# Nanobody mutations against a heme-binding protein

Target, a heme-binding protein: MPRTLNTLTLSDAKQMLQAGEAKAANLGIPYNIAVVDAGGALIAFTRQDGALAGSIDLAIGKAKTARLFDKTTEYLAELAQPGAPLFGIEQSNGGNVVIFGGGLPVKYDNQIIGAVGTSAGSVEQDIAVAVAAAEAISPNAKP

Starting nanobody, numbered sequentially rather than by an antibody scheme: EVQLVESGGGVVQPGGSLRLSCVASRIIFKLIVMAWYRQTPGNQRDWLATITSKGSTDYADSVKGRFTVSRDNAKNTVYLQMNSLRPEDTALYYCRDYDFYYWGQGTLVTVSS

All structures and effects here are computed, and each variant is judged by a prediction of its interface, not by an experiment.

## 1. D99L

D99L in CDR3 underperforms in silico, so the starting nanobody remains the parent sequence. Its Asp99 lies against the target's Lys71, Thr72 and Tyr75, and hydrogen-bonds to both the side chain and backbone of Thr72. Leucine is similar in size but its side chain cannot form such bonds, which may account for the loss. The variant has no reliable pose in which to check this.

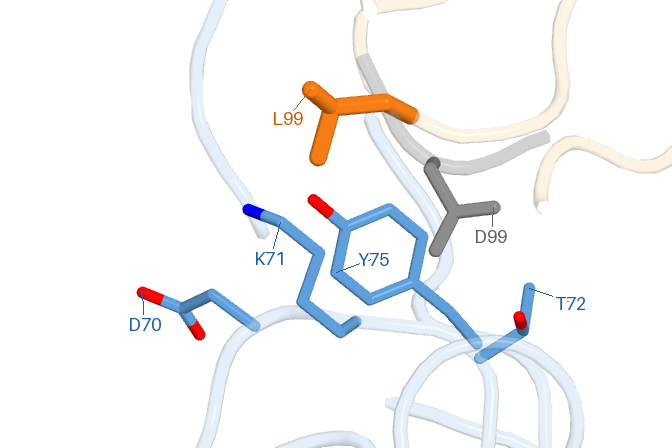
D99L overlaid on the parent pose, with the old side chain in gray, the new one in orange and target residues Asp70, Lys71, Thr72 and Tyr75 in blue. The close-ups each come from a single predicted structure, whose polar contacts are dashed; the discussion ignores those that don't recur across predictions.

## 2. R96G

The predicted effect of R96G is strongly negative, and the mutation is dropped. Arg96 in CDR3 forms a salt bridge with the target's Glu135 and a hydrogen bond to its Asn140. Glycine removes the side chain responsible and makes the backbone more flexible. Either change could contribute, but the modelled complex is too uncertain to separate them.

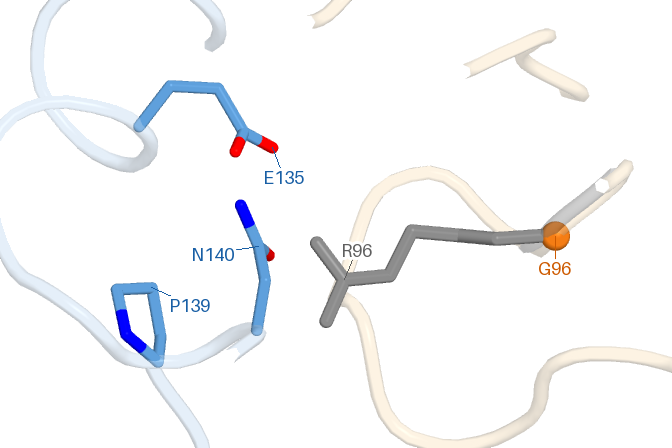
R96G overlaid on the parent pose, with target residues Glu135, Pro139 and Asn140.

## 3. T52W

With T52W, predicted binding is weaker and the parent sequence stands. Thr52 in CDR2 rests against Ile127 on a target helix. A hydrophobic replacement might suit that neighbor, but tryptophan's double ring is probably too bulky for the space. No dependable pose emerges.

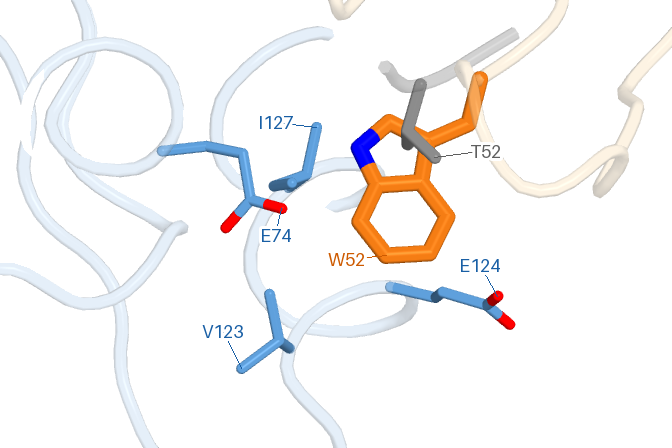
T52W with target residues Glu74, Val123, Glu124 and Ile127.

## 4. I32A, D58N and F100P

Together, I32A, D58N and F100P score far below the parent sequence and are discarded. Alanine shortens the CDR1 side chain that meets the target's Tyr75. Asparagine removes the CDR2 charge paired with the target's Lys23. In CDR3, Phe100 touches the target's Lys71 and makes a backbone hydrogen bond to its Lys107, whereas proline restricts the backbone and lacks an amide hydrogen. The variant cannot be placed with confidence, and no single mutation can be blamed.

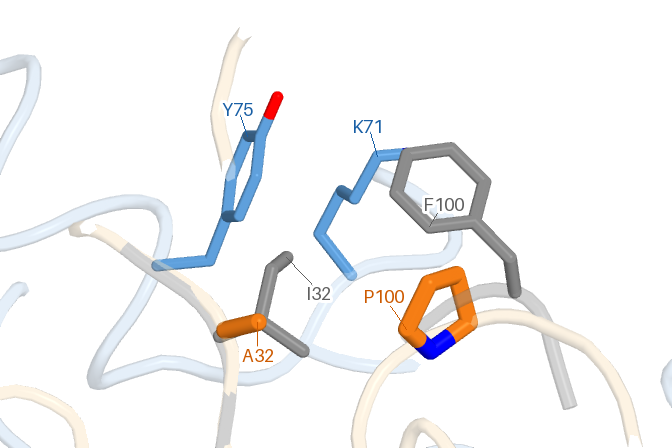
F100P and I32A overlaid on the parent pose, with target residues Lys71 and Tyr75.

## 5. Y101W

Y101W outperforms the parent sequence in silico and takes its place. Tyr101 in CDR3 lies against Pro105 and Lys107 on a target strand, with a hydrogen bond to the Pro105 backbone. Tryptophan loses that bond but keeps both neighbors and adds the target's Val106. The nanobody's framework Trp47 also gains contact with the target's Glu135. Covering more of the strand with a broader ring seems to be worth more than the hydrogen bond.

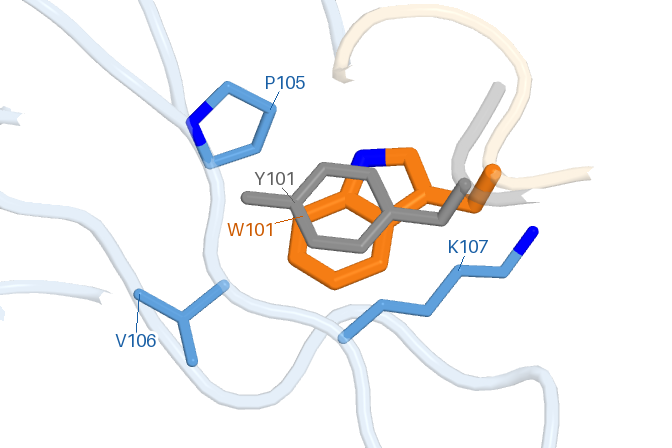
Y101W with target residues Pro105, Val106 and Lys107.

## 6. L31I, S56G and Y98R

Under L31I, S56G and Y98R, the modelled interface deteriorates sharply, and none is kept. In the parent sequence, Leu31 in CDR1 meets the target's Tyr75, Glu78 and Leu79, and Ser56 in CDR2 touches its Glu124. Tyr98 in CDR3 lies against the target's Leu104 and Val131 while hydrogen-bonding to Glu135.

Arginine could in principle pair with that glutamate, but would bring a charge beside hydrophobic residues. Isoleucine changes the shape at position 31, and glycine removes the side chain at 56. Their separate effects are unresolved, as is the variant's pose.

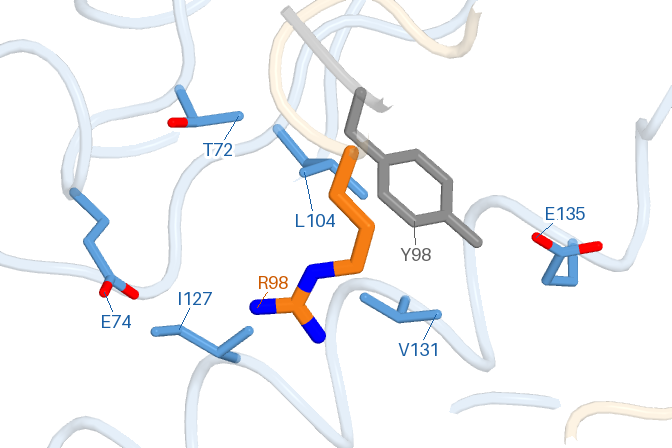
Y98R with target residues Thr72, Glu74, Leu104, Ile127, Val131 and Glu135.

## 7. Y98V

Predicted binding is much weaker with Y98V alone, so Tyr98 stays. Valine is hydrophobic but short, and has no hydroxyl to offer the target's Glu135. Although the variant gives no trustworthy pose, the result suggests that this site needs tyrosine's ring against the target's Leu104 and Val131, its polar tip, or both.

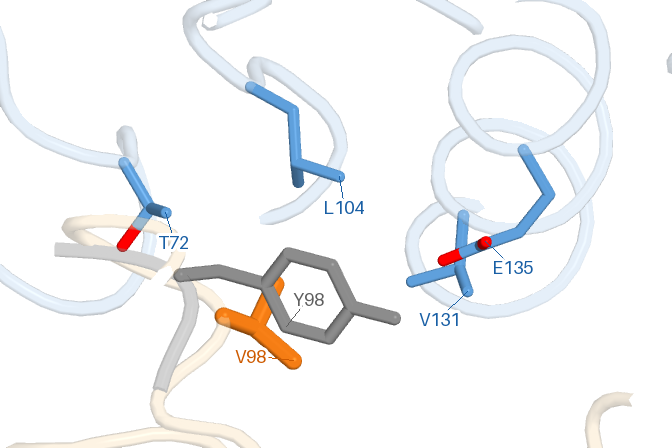
Y98V with target residues Thr72, Leu104, Val131 and Glu135.

## 8. I32H

I32H scores below the parent sequence and is not adopted. Histidine touches the target's Tyr75 just as isoleucine does, and the nanobody's Trp101 even gains a hydrogen bond to the target's Pro105 backbone and contact with Ser138. These contacts do not explain the decline. One possibility is that the polar imidazole suits the tyrosine ring less well than an aliphatic side chain.

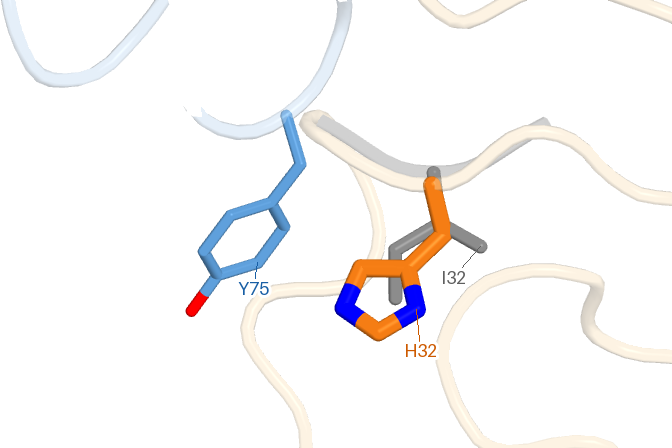
I32H with target residue Tyr75.

## 9. D58Y

The predicted effect of D58Y is essentially neutral, and the parent sequence is retained. Tyrosine gives up the salt bridge to the target's Lys23, keeps contact with Ala128 and hydrogen-bonds to the Glu124 backbone.

Elsewhere, the nanobody's Ser56 trades packing against the target's Glu124 for a hydrogen bond, and its Thr50 replaces Tyr98 against the target's Val131. Trp101 adds a backbone hydrogen bond to the target's Lys107. Gains and losses apparently cancel, so the salt bridge looks replaceable.

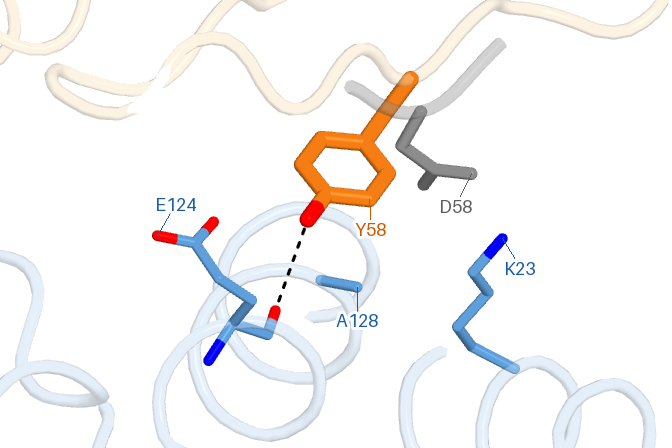
D58Y with target residues Lys23, Glu124 and Ala128.

## 10. D99S

D99S underperforms in silico and is set aside. Serine only grazes the target's Asp70, Lys71, Thr72 and Tyr75, losing aspartate's hydrogen bonds to Thr72. A backbone hydrogen bond gained between the nanobody's Ser53 and the target's Glu74 does not make up the difference. Serine is polar, but probably too short to engage this patch.

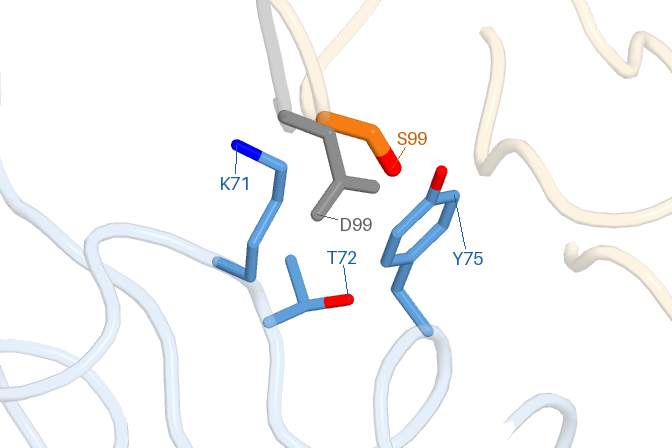
D99S with target residues Lys71, Thr72 and Tyr75.

## 11. V33F, T52V and D99Y

With V33F, T52V and D99Y, the modelled interface improves, and this variant becomes the parent sequence. Val33 in CDR1 touches only the target's Glu74, whereas phenylalanine also reaches Thr72, Leu104 and Ile127. Val52 keeps threonine's size and its contact with the target's Ile127, with a methyl in place of the hydroxyl. Tyr99 loses the bonds to the target's Thr72 but lies against Lys71 and Tyr75, perhaps compensating with an aromatic surface that leucine and serine lack.

Other nanobody residues adjust. Tyr37 gains the target's Pro139, Thr50 gains Val131, and Lys54 forms a salt bridge with Glu74. Meanwhile Leu31 loses the target's Leu79, Tyr98 loses Val131, and Ser53 loses a hydrogen bond to Glu74. Fuller hydrophobic packing is a plausible reason for the gain, but the credit belongs to the combination.

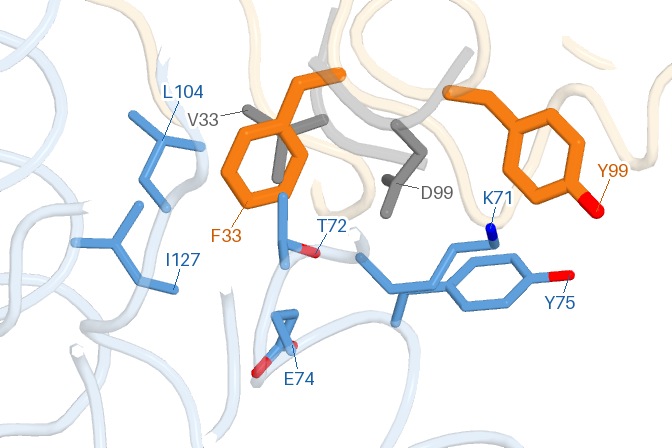
D99Y and V33F with target residues Lys71, Thr72, Glu74, Tyr75, Leu104 and Ile127.

## 12. L31I

On its own, L31I scores far below the parent sequence, which keeps Leu31. Isoleucine preserves the contacts with the target's Tyr75 and Glu78 and adds Leu79, so the contacts offer no explanation. Branching closer to the backbone may strain CDR1 or worsen its fit against the target helix. Even an exchange between isomers can be costly.

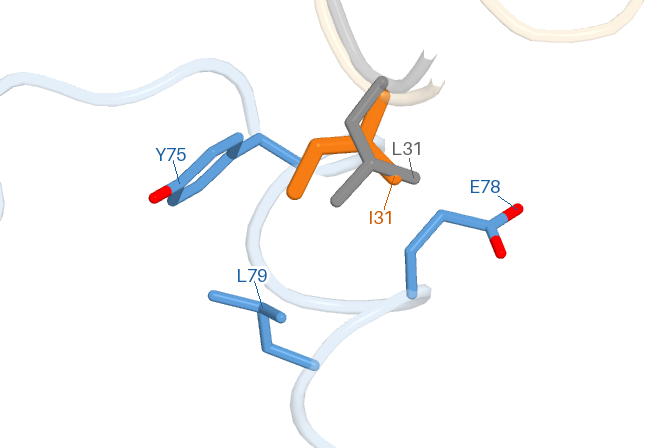
L31I with target residues Tyr75, Glu78 and Leu79.

## 13. S53T, D58S and Y98F

The predicted effect of S53T, D58S and Y98F is strongly negative, and the set is rejected. Threonine adds a methyl where Ser53 in CDR2 only brushes the target's Glu74. Ser58 cannot form the salt bridge to the target's Lys23. Phe98 retains the ring that meets the target's Leu104, but lacks the hydroxyl for Glu135.

Since D58Y loses the same salt bridge without penalty, the missing hydroxyl is a reasonable suspect. With simultaneous mutations and no reliable pose, it remains only that.

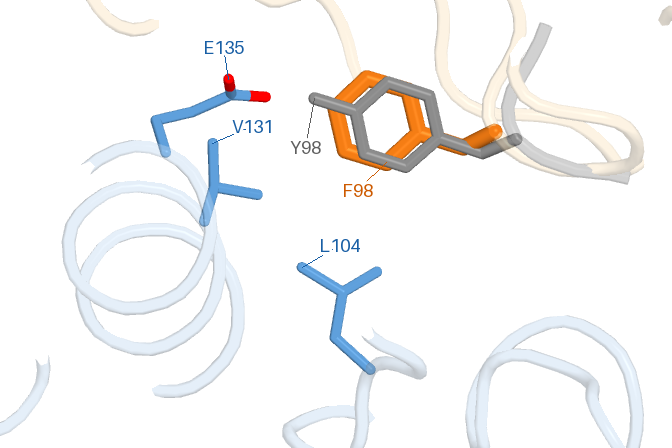
Y98F with target residues Leu104, Val131 and Glu135.

## 14. I28P

Predicted binding is stronger with I28P, which is carried into the parent sequence. Ile28 in CDR1 makes only a glancing contact with the target's Tyr75, while proline sits firmly against it. The nanobody's Tyr99 gains a backbone hydrogen bond to the target's Lys71, although Trp101 loses contact with the target's Ile112. Proline rings often stack well on aromatic side chains, and the restricted backbone may also steady CDR1.

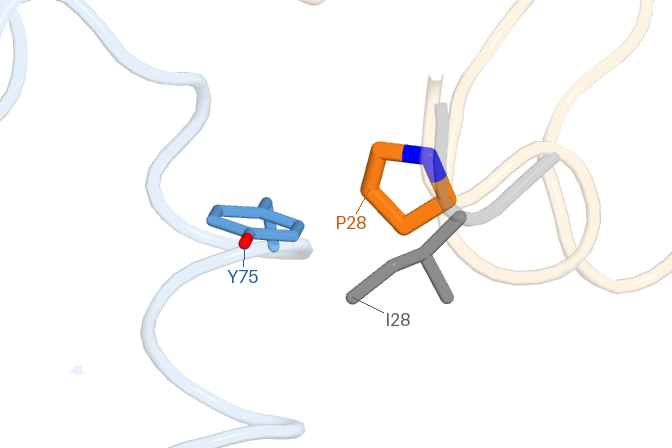
I28P with target residue Tyr75.

## 15. L31I, I32A and Y99D

The combination of L31I, I32A and Y99D underperforms badly in silico, leaving the parent sequence unchanged. Ile31 again adds the target's Leu79, while Ala32 loses Tyr75 and finds no steady partner. Asp99 recovers its hydrogen bonds to the target's Thr72.

The nanobody's Phe33 exchanges the target's Glu74 for Leu104, and Phe100 gains Lys71 and Tyr75. Framework residues Tyr37 and Gln44 lose the target's Pro139 and Lys142, respectively. L31I is very costly alone and could explain much of the drop, so this variant cannot rank aspartate against tyrosine at position 99.

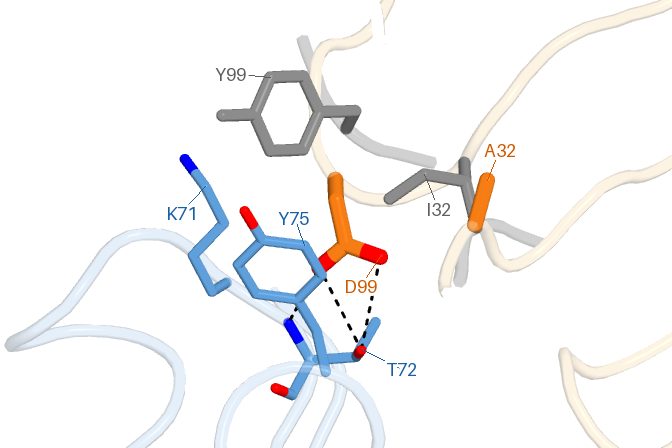
Y99D and I32A with target residues Lys71, Thr72 and Tyr75.

## What the predictions favor

The best design is variant 14, which carries I28P, V33F, T52V, D99Y and Y101W. It scores far above the starting nanobody and has a confidently predicted interface.

Final sequence: EVQLVESGGGVVQPGGSLRLSCVASRIPFKLIFMAWYRQTPGNQRDWLATIVSKGSTDYADSVKGRFTVSRDNAKNTVYLQMNSLRPEDTALYYCRDYYFWYWGQGTLVTVSS

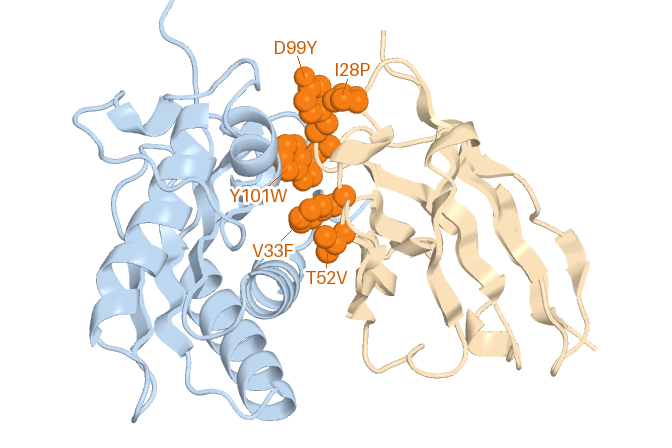
The whole final complex, with the target in pale blue, the nanobody in pale orange and side chains that differ from the start as orange spheres.

The predictions favor nonpolar and aromatic side chains around the target's Tyr75, supplied by the nanobody's Pro28, Leu31, Ile32 and Tyr99. A broad ring at position 101 suits the target strand at Pro105 and Lys107. Phe33 and the compact Val52 cover the target's Ile127, although they and Tyr99 are supported only as a group.

Position 98 favors tyrosine, with its ring against the target's Leu104 and its hydroxyl toward Glu135. Arg96 is also worth keeping, though in the final model it bonds to the target's Lys107 backbone instead of Glu135. Framework residues Tyr37 and Trp47 add contact with the target's Glu135, and the nanobody's Lys54 pairs with Glu74 and Glu78. Position 58 is more forgiving, accepting aspartate or tyrosine.

The predictions argue against isoleucine at 31, histidine at 32, tryptophan at 52, glycine at 96, valine at 98, and leucine or serine at 99. They favor a close fit of shape and chemistry, and extra contacts alone do not guarantee a better modelled interface.